# Side-chain substitutions in a minibinder against an FAD-binding FR-type domain protein

The binding site on this FAD-binding FR-type domain-containing protein, from the Terrabacteria group, posed a mixed chemical problem. Nonpolar side chains lay among charges of both signs and exposed backbone groups, so a binder had to cover hydrophobic surface without leaving buried polar atoms unpaired.

Target sequence: MFQILKKTQFSEKVFEFRVHAPRMARKAHAGQFLMVRIDETGERVPFTFANWNAEEGWIEFIFMVVGKTTECLSQLNEGDYIQDVTGPLGKPTEIEGDSVAVVGGGVGLAIAYPVARMLCEQGKNVYVIMGARTKDLVILHEQFDALPLAGLYVTTDDGTMGEKGVVTLPLARLCETDAIDHAFCVGPVPMMKFSAKTCREHKIPIIASLNPIMVDGTGMCGCCRVEVNGETKFACVDGPDFDASAVDWDDLAHRQASYRTEEAESTTRHKEDCACHRK

Starting 91-residue minibinder: GIEELVKKILEIIDKNPDKLEKVLEILKKNGASIYPDPKIAIKLLQRHLDYARDMLDDEQQLISFFNIFFGVNDVEKFLKNVLKDLEKEIS

Predicted structure:
């Protein structure tokens, strides 16, 4: 049993929980994830460590309400308990180079923040690019702004905050001006695909976190499968970080579209077996 | 306790690295959820065993881990049965 110490609501569907988990708080590293199961009847869902404090013994994760399990989770309050929380899982993020662009989109900003903070603590020159559809979907702006960044850029599809457009606009400018020697991206699949393309065009190595594609986090459902250099990998156990130039983004996008189509057509679909919805 | 059960299970598996398909069969018959393709299931098992090794100092973490990753609710009973079958079939 893991107690919820603090609940913050960022928007209608985006929440943050702080949870008492002293062991995880001592062992968490940027880029890693955790698994949650609300109770003995609940499904297992993966989330990322958005923050932690080893001395106080807590971890934080940010989630978006996307289905029954995250709806149930969002109805819990401070003082309530989550039955099972396990982690840290996945490999810690490691970025080489001295000047790094961190590109985050949507709820992927929850992953981007601890990565950017880690890179700053390592003494690197860190540029952050935050992307969202609208200003209301930009999370953690104040937290990013408080970091000792070399630059902070915001793009919104509708132009309501920062530059109107997509994250590849400021990313391309950083590449063109030789401001960066490495990049890291995390967010929606199209965003990561086009960030990888932009970096490849300028010969900048780029790591992608595939945390956003995980449904189960155990690998049992198969939804976190990804083709990397022609090999089948699983984001939950082989990653979550991969060389973005080696990821087959078209296969990944196709797999996600098939998953959403089956979910939209289903009147009652159970994920309890986690053999993925296509069994 | 649970920590000792897991430690003994890991010791058997570590001494028998060529028998991972049999380990998967034993886990599955005791109620664990196992990926259907054996080659992929072995890869996942190896990663999951590494997580369990890292958690040997925390019983609550091991309980949550086995609950989440293998879909079992009575972790102590599951581990006792798995250990018994491993000792009988792999020893």
């Amino acid at each position: 049993m893991f107690q919820i110490l603090k609940k913050t609501q960022f928007s209608e569907k985006v929440f943050e929980f702080r949870v008492h988990a002293p062991r995880m708080a001592r062992k968490a590293h940027a880029g890693q994830f955790l698994m949650v199961r609300i109770d003995e009847t609940g499904e297992r869902v993966p989330f990322t460590f958005a923050n932690w404090n080893a001395e106080e013994g807590w971890i934080e994760f940010i989630f978006m309400v996307v289905g029954k399990t995250t709806e149930c989770l969002s109805q819990l309050n401070e003082g309530d308990y989550i039955q099972d929380v396990t982690g840290p899982l996945g490999k810690p993020t490691e970025i080489e180079g001295d000047s790094v662009a961190v590109v985050g989109g949507g709820v992927g900003l929850a992953i981007a923040y601890p990565v950017a903070r880690m890179l700053c603590e390592q003494g690197k020159n860190v540029y952050v690019i935050m992307g969202a559809r609208t200003k209301d979907l930009v999370i953690l702006h104040e937290q990013f702004d408080a970091l000792p960044l070399a630059g902070l850029y915001v793009t919104t599809d509708d132009g309501t905050m920062g530059e109107k457009g997509v994250v590849t606009l400021p990313l391309a400018r950083l590449c063109e001006t030789d401001a960066i020697d490495h990049a890291f991206c995390v967010g929606p699949v199209p965003m990561m695909k086009f960030s990888a393309k932009t970096c490849r065009e300028h010969k900048i190595p780029i790591i992608a976190s595939l945390n956003p594609i995980m449904v189960d986090g155990t690998g049992m459902c198969g939804c976190c499968r990804v083709e990397v250099n022609g090999e089948t990998k699983f984001a939950c156990v082989d990653g979550p970080d991969f060389d973005a130039s080696a990821v087959d983004w078209d296969d990944l996008a196709h797999r996600q579209a098939s998953y959403r189509t089956e979910e939209a057509e289903s009147t009652t679909r159970h994920k309890e077996d986690c053999a993925c919805h296509r069994k | 306790g649970i920590e000792e059960l897991v430690k003994k299970i890991l010791e058997i598996i570590d001494k028998n690295p060529d028998k991972l398909e049999k380990v998967l069969e034993i886990l599955k018959k005791n109620g664990a959820s196992i990926y259907p393709d054996p080659k992929i299931a072995i890869k996942l098992l190896q990663r999951h065993l590494d997580y369990a090794r890292d958690m040997l100092d925390d019983e609550q973490q091991l309980i949550s881990f086995f609950n989440i990753f293998f879909g079992v609710n009575d972790v102590e009973k599951f581990l006792k049965n798995v250990l018994k079958d491993l000792e009988k079939e792999i020893s």

All structures, and every gain, loss or neutral effect described here, were computed estimates rather than measurements.

The binder met the target mainly through helices 3 and 4 and nearby loops. Each mutant was built from the running best and compared with it, and its substitutions were carried forward only if it ranked better.

## The edge around target Phe2 and Arg23

Q60E replaced a helix 4 glutamine that lay against target Phe2 and hydrogen-bonded to the backbone of target Met1. The substitution was predicted to be tolerated, leaving the running best unchanged. Glutamate preserved both interactions, suggesting that the added charge mattered little here.

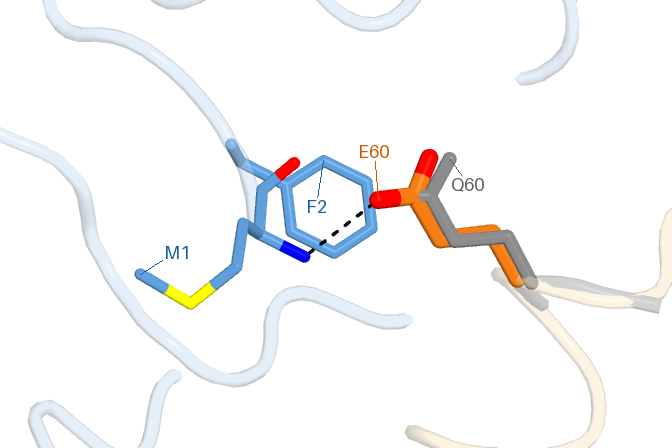
Q60E beside target Met1 and Phe2, with the old side chain in gray, the new one in orange and target residues in blue. Throughout, dashed lines are the polar contacts of just the one model drawn; only those that persist from model to model count as bonds in the text.

D54Y removed a helix 3 aspartate that formed salt bridges and, through its backbone, hydrogen bonds with target Arg23 and Lys27. This mutant ranked about the same. Tyrosine kept the backbone bond to Lys27 and rested against target Lys27 and Pro88, so new packing may have offset the lost charge pairing.

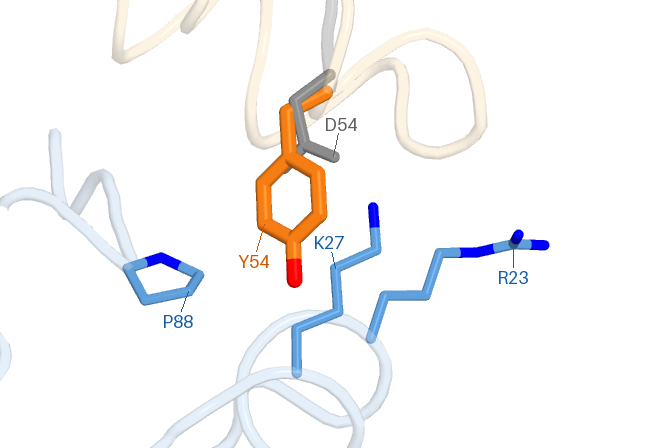
D54Y with target Arg23, Lys27 and Pro88.

## The surface around target Met220 and Val237

S33P altered a binder loop serine that only grazed target Met220. The modelled interface improved, and the mutant became the running best. Proline was equally marginal as a contact, but binder Ser64 now met target Phe2, and binder Ile68 met target Val36. Because proline restricts the backbone, it may have helped indirectly by steadying the loop.

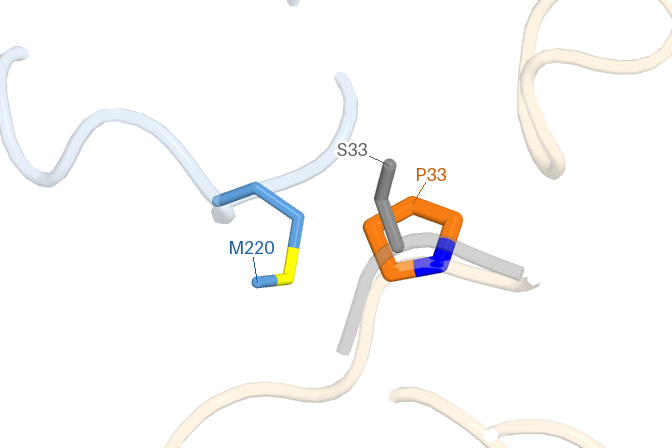
S33P near target Met220.

L44Y enlarged a helix 3 leucine that touched target Val237. Predicted binding was essentially unchanged, and leucine stayed. Tyrosine additionally reached target Thr218, Gly219, Phe234 and Cys236, but this broader contact brought no evident benefit.

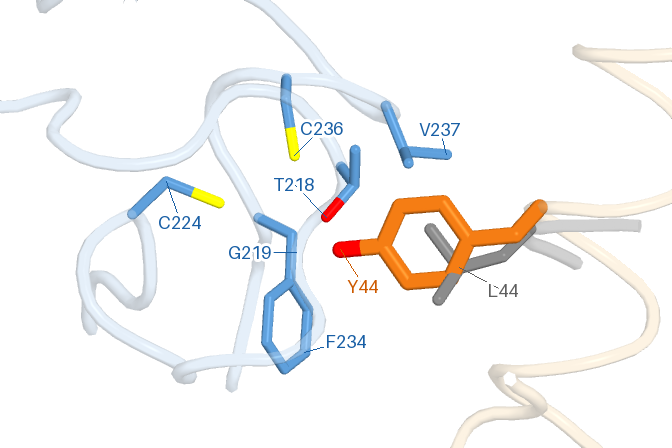
L44Y among target Thr218, Gly219, Phe234, Cys236 and Val237.

## The target segment from Asp84 to Leu89

N67E exchanged a helix 4 asparagine that leaned on target Asp84 and hydrogen-bonded to it. The mutant ranked worse and was dropped. Glutamate gained a salt bridge to target Arg37 but placed its negative charge beside Asp84. That repulsion, with the lost hydrogen bond, probably outweighed the new pairing.

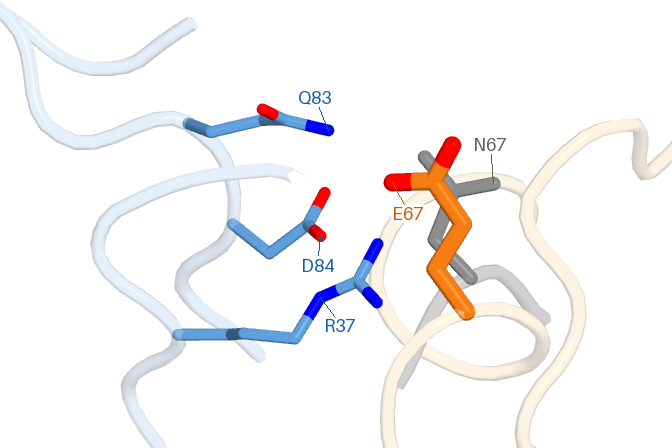
N67E with target Arg37, Gln83 and Asp84.

M55D replaced a helix 3 methionine lying against target Gly87. The ranking hardly moved, so methionine remained. Aspartate made only glancing contact with target Arg23, Thr86 and Gly87. Binder Gln61 lost hydrogen bonds to the latter two, perhaps balanced by new packing from binder Pro36 and Ile68.

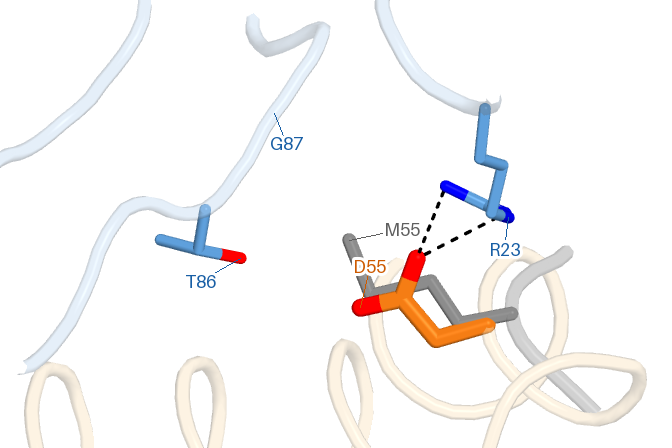
M55D near target Arg23, Thr86 and Gly87.

F69M changed a helix 4 phenylalanine that contacted target Met35, Thr86, Leu89 and Thr218. Predicted binding was stronger, and the substitution was carried forward. Methionine retained these contacts except the one with Met35. The contacts alone did not explain the gain, although a flexible chain may have fitted more easily than a rigid ring.

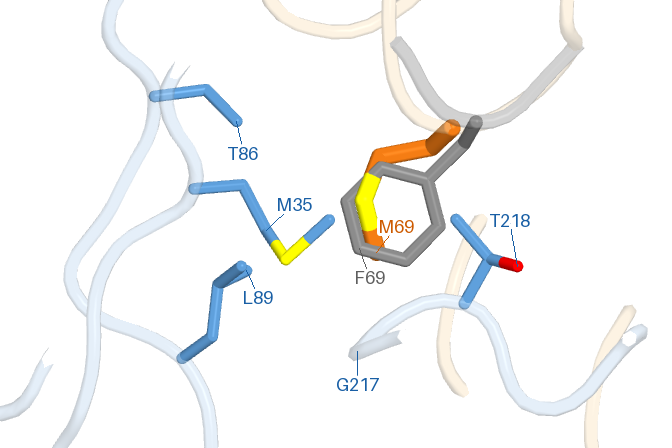
F69M among target Met35, Thr86, Leu89 and Thr218.

## The binder loops and adjoining helices

P33L, I34R, Y51L and D54E were introduced together. Binder loop residues Pro33 and Ile34 had brushed target Met220. In helix 3, Tyr51 had covered target Leu89 and hydrogen-bonded to the target's Gly90 backbone, while Asp54 had paired with target Arg23 and Lys27. The modelled interface deteriorated, and the set was discarded. Neither new loop residue held a steady contact. Binder Leu51 still touched Leu89 but lacked the hydrogen-bonding hydroxyl, and binder Glu54 kept only a backbone bond to Lys27. Losing the proline or these polar interactions could each have contributed.

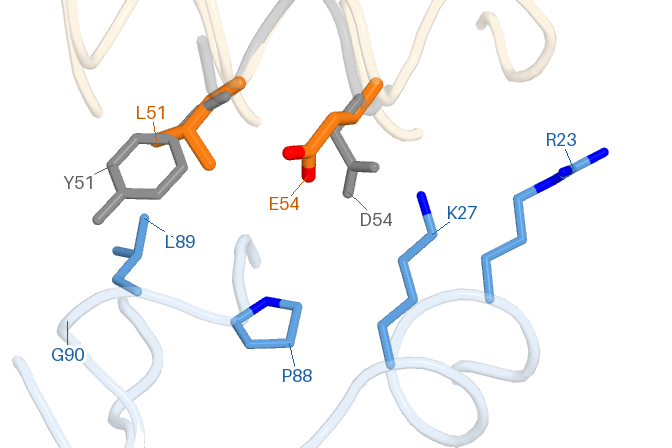
Y51L and D54E with target Arg23, Lys27, Pro88, Leu89 and Gly90.

Another mutant combined Y35A, D57M, F65N and N73Q. In the binder's loops, Tyr35 had lain against target Met220, Gly222 and Phe234, Asp57 had formed a salt bridge with target Arg23, and Asn73 had hydrogen-bonded to target Arg37. Phe65 of helix 4 had skimmed target Thr86. This mutant ranked far worse and was not retained. Binder Ala35 made a backbone-to-backbone hydrogen bond with Met220 and Asn65 bonded to Thr86, but Met57 had no stable partner and Gln73 scarcely reached the target. Lost aromatic packing and charge pairing were plausible causes, though no substitution could be blamed individually.

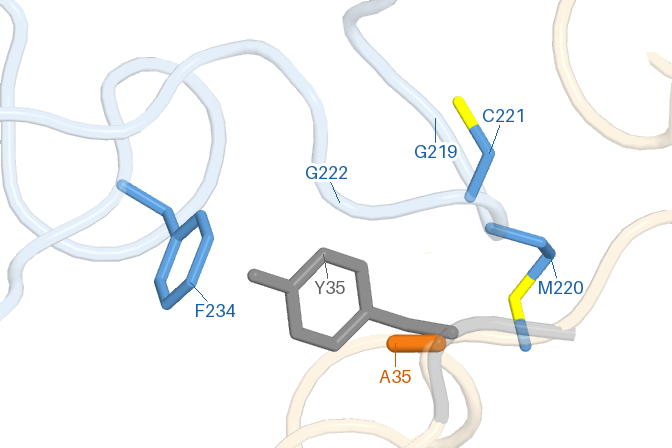
Y35A beside target Gly219, Met220, Gly222 and Phe234.

E25K, Q61E, N67R and N73E also came as a group. Glu25 in helix 2 had made no lasting target contact. In helix 4, Gln61 had touched target Arg23 and bonded to the target's Val85 backbone, and Asn67 had bonded to target Asp84. Binder Asn73 had bonded to target Arg37. The combination was predicted to be advantageous and became the running best. Binder Glu61, Arg67 and Glu73 formed salt bridges with target Arg23, Asp84 and Arg37, respectively, while binder Lys25 remained unengaged. Glu61 also reached target Phe2 and Met24. Better charge matching probably helped, despite Arg67 lying near Arg37, but the contributions were not separated.

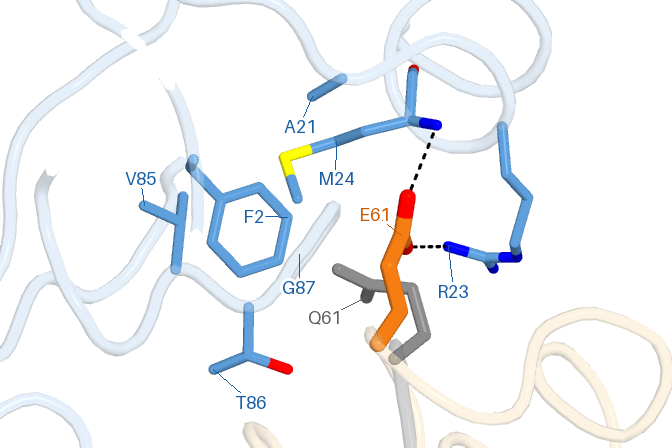
Q61E with target Phe2, Arg23, Met24 and Val85.

Y35H exchanged the binder loop tyrosine, which at this stage rested on target Met220. It was predicted to be tolerated, with no gain, and tyrosine was kept. Histidine maintained the contact, suggesting that a smaller aromatic ring could serve equally well.

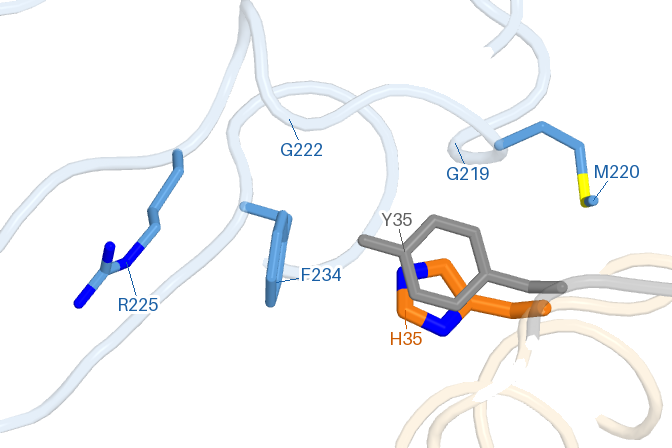
Y35H near target Met220, Gly222, Arg225 and Phe234.

## The contact faces of helices 3 and 4

E61N shortened and neutralized the helix 4 glutamate, which had paired with target Arg23, touched target Phe2 and Met24, and bonded to the Met24 backbone. The mutant ranked better and replaced the running best. Asparagine hydrogen-bonded instead to target Thr86 and the backbone of target Gly87. Elsewhere, binder Leu44, Leu45 and Tyr51 gained contacts with target Phe234, Met220 and Cys236, respectively. The shorter amide may have let the helices settle more favorably, outweighing the lost salt bridge.

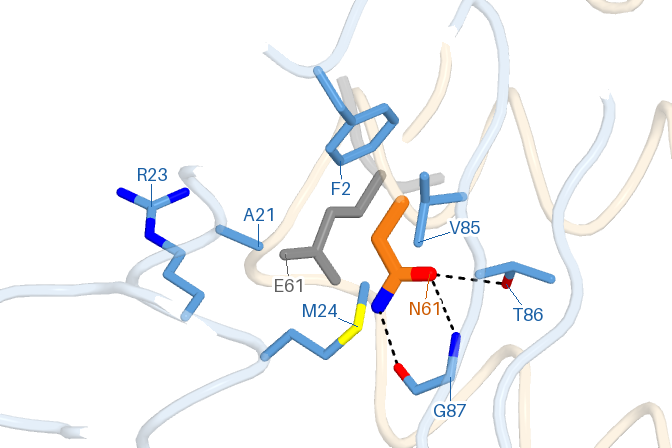
E61N with target Phe2, Arg23, Met24, Thr86 and Gly87.

H48F, D57Q, S64N and M69L were applied together. His48 of helix 3 had lightly touched target Met220 and Cys236, and binder Asp57 had paired with target Lys27. In helix 4, Ser64 had hydrogen-bonded to target Asp84 and the Val85 backbone, and Met69 had contacted target Leu89. Predicted binding was weaker, so the running best stood. Binder Phe48 and Leu69 added contacts along the target's Thr218 to Met220 stretch, but Gln57 lost the salt bridge and Asn64 lost the bond to Asp84. The extra packing apparently failed to compensate for these polar losses.

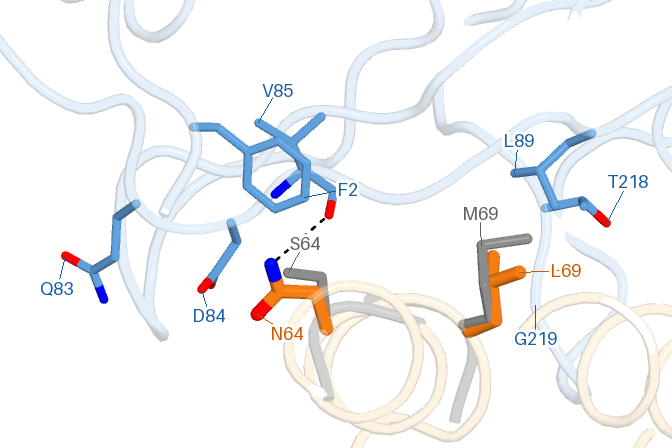
M69L and S64N with target Asp84, Val85, Leu89, Thr218 and Gly219.

H48N changed only the binder histidine at the fringe of target Met220 and Cys236. The modelled interface neither improved nor deteriorated appreciably, and histidine stayed. Asparagine had no persistent target contact, and neighboring interactions shifted in both directions, suggesting that the histidine contributed little directly.

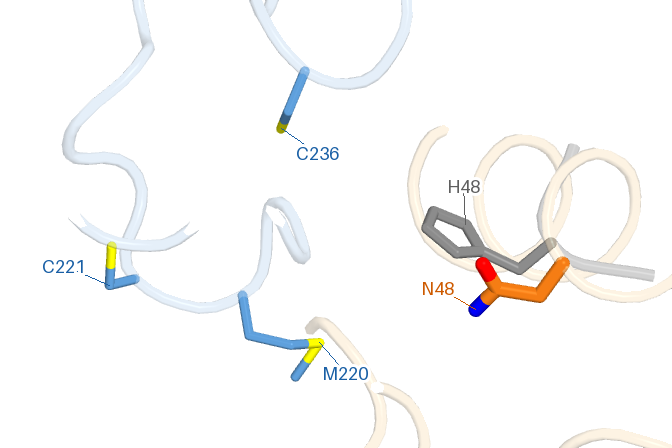
H48N near target Met220, Cys221 and Cys236.

K43R, D57N, F65M and I68A spanned both helices. Binder Lys43 had touched target Val237 and paired with target Asp238, binder Asp57 had paired with target Lys27, and binder Phe65 had grazed target Thr86 and Leu89. Binder Ile68 had nestled among target Met35, Val36, Arg37, Arg44, Asp84 and Thr86. The set was predicted to be damaging and was rejected. Binder Arg43 kept the salt bridge and Met65 settled against Thr86, but Asn57 lost its charge pairing and Ala68 hardly reached the surface that isoleucine had covered. Those losses were the likeliest causes, although neither was tested alone.

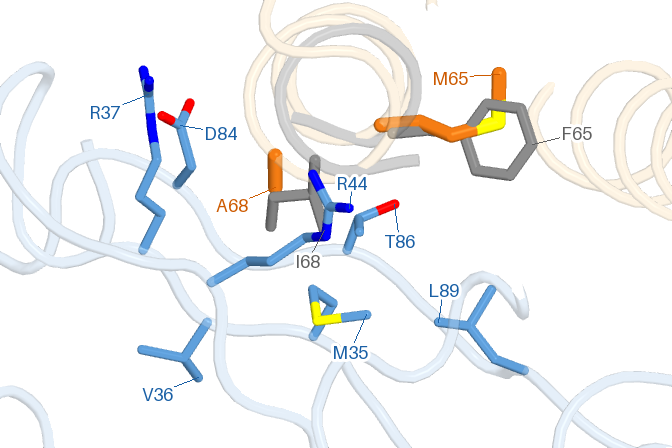
I68A and F65M among target Met35, Val36, Arg37, Arg44, Asp84 and Thr86.

## The interface as a whole

The best design overall was the mutant produced by E61N. It differed from the starting binder by E25K, S33P, Q61N, N67R, F69M and N73E, ranked far better than that binder, and had a confidently predicted interface.

Its sequence was: GIEELVKKILEIIDKNPDKLEKVLKILKKNGAPIYPDPKIAIKLLQRHLDYARDMLDDEQNLISFFRIMFGVEDVEKFLKNVLKDLEKEIS

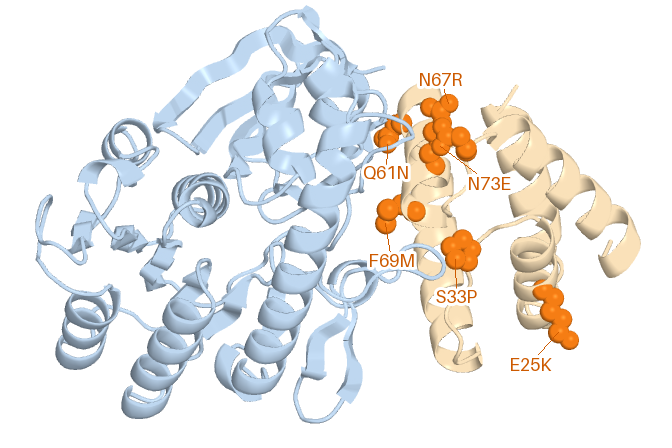
The final complex, with the target in pale blue, the binder in pale orange and side chains that differ from the start as orange spheres.

The predictions favored a helix 4 that matched the target's Asp84 to Leu89 segment with short hydrogen-bonding side chains at binder positions 61 and 64, a bulky aliphatic one at 68 and a flexible hydrophobic one at 69. Asn61 and Met69, like the loop residue Pro33, were supported by single substitutions. The other preferences rested largely on contacts and combined mutants. They included an aromatic ring at binder position 35, tyrosine at 51, and complementary charges, with binder Lys43, Asp57, Arg67 and Glu73 facing target Asp238, Lys27, Asp84 and Arg37, respectively.

Binder positions 44, 48, 54, 55 and 60 each accepted a single substitution without benefit, even when it widened the contact. The predictions disfavored an acid at position 67, beside target Asp84. Less conclusively, they also disfavored removing the charge of binder Asp57, losing the hydrogen bonds of binder Tyr51 or Ser64, and cutting binder Tyr35 or Ile68 down to alanine.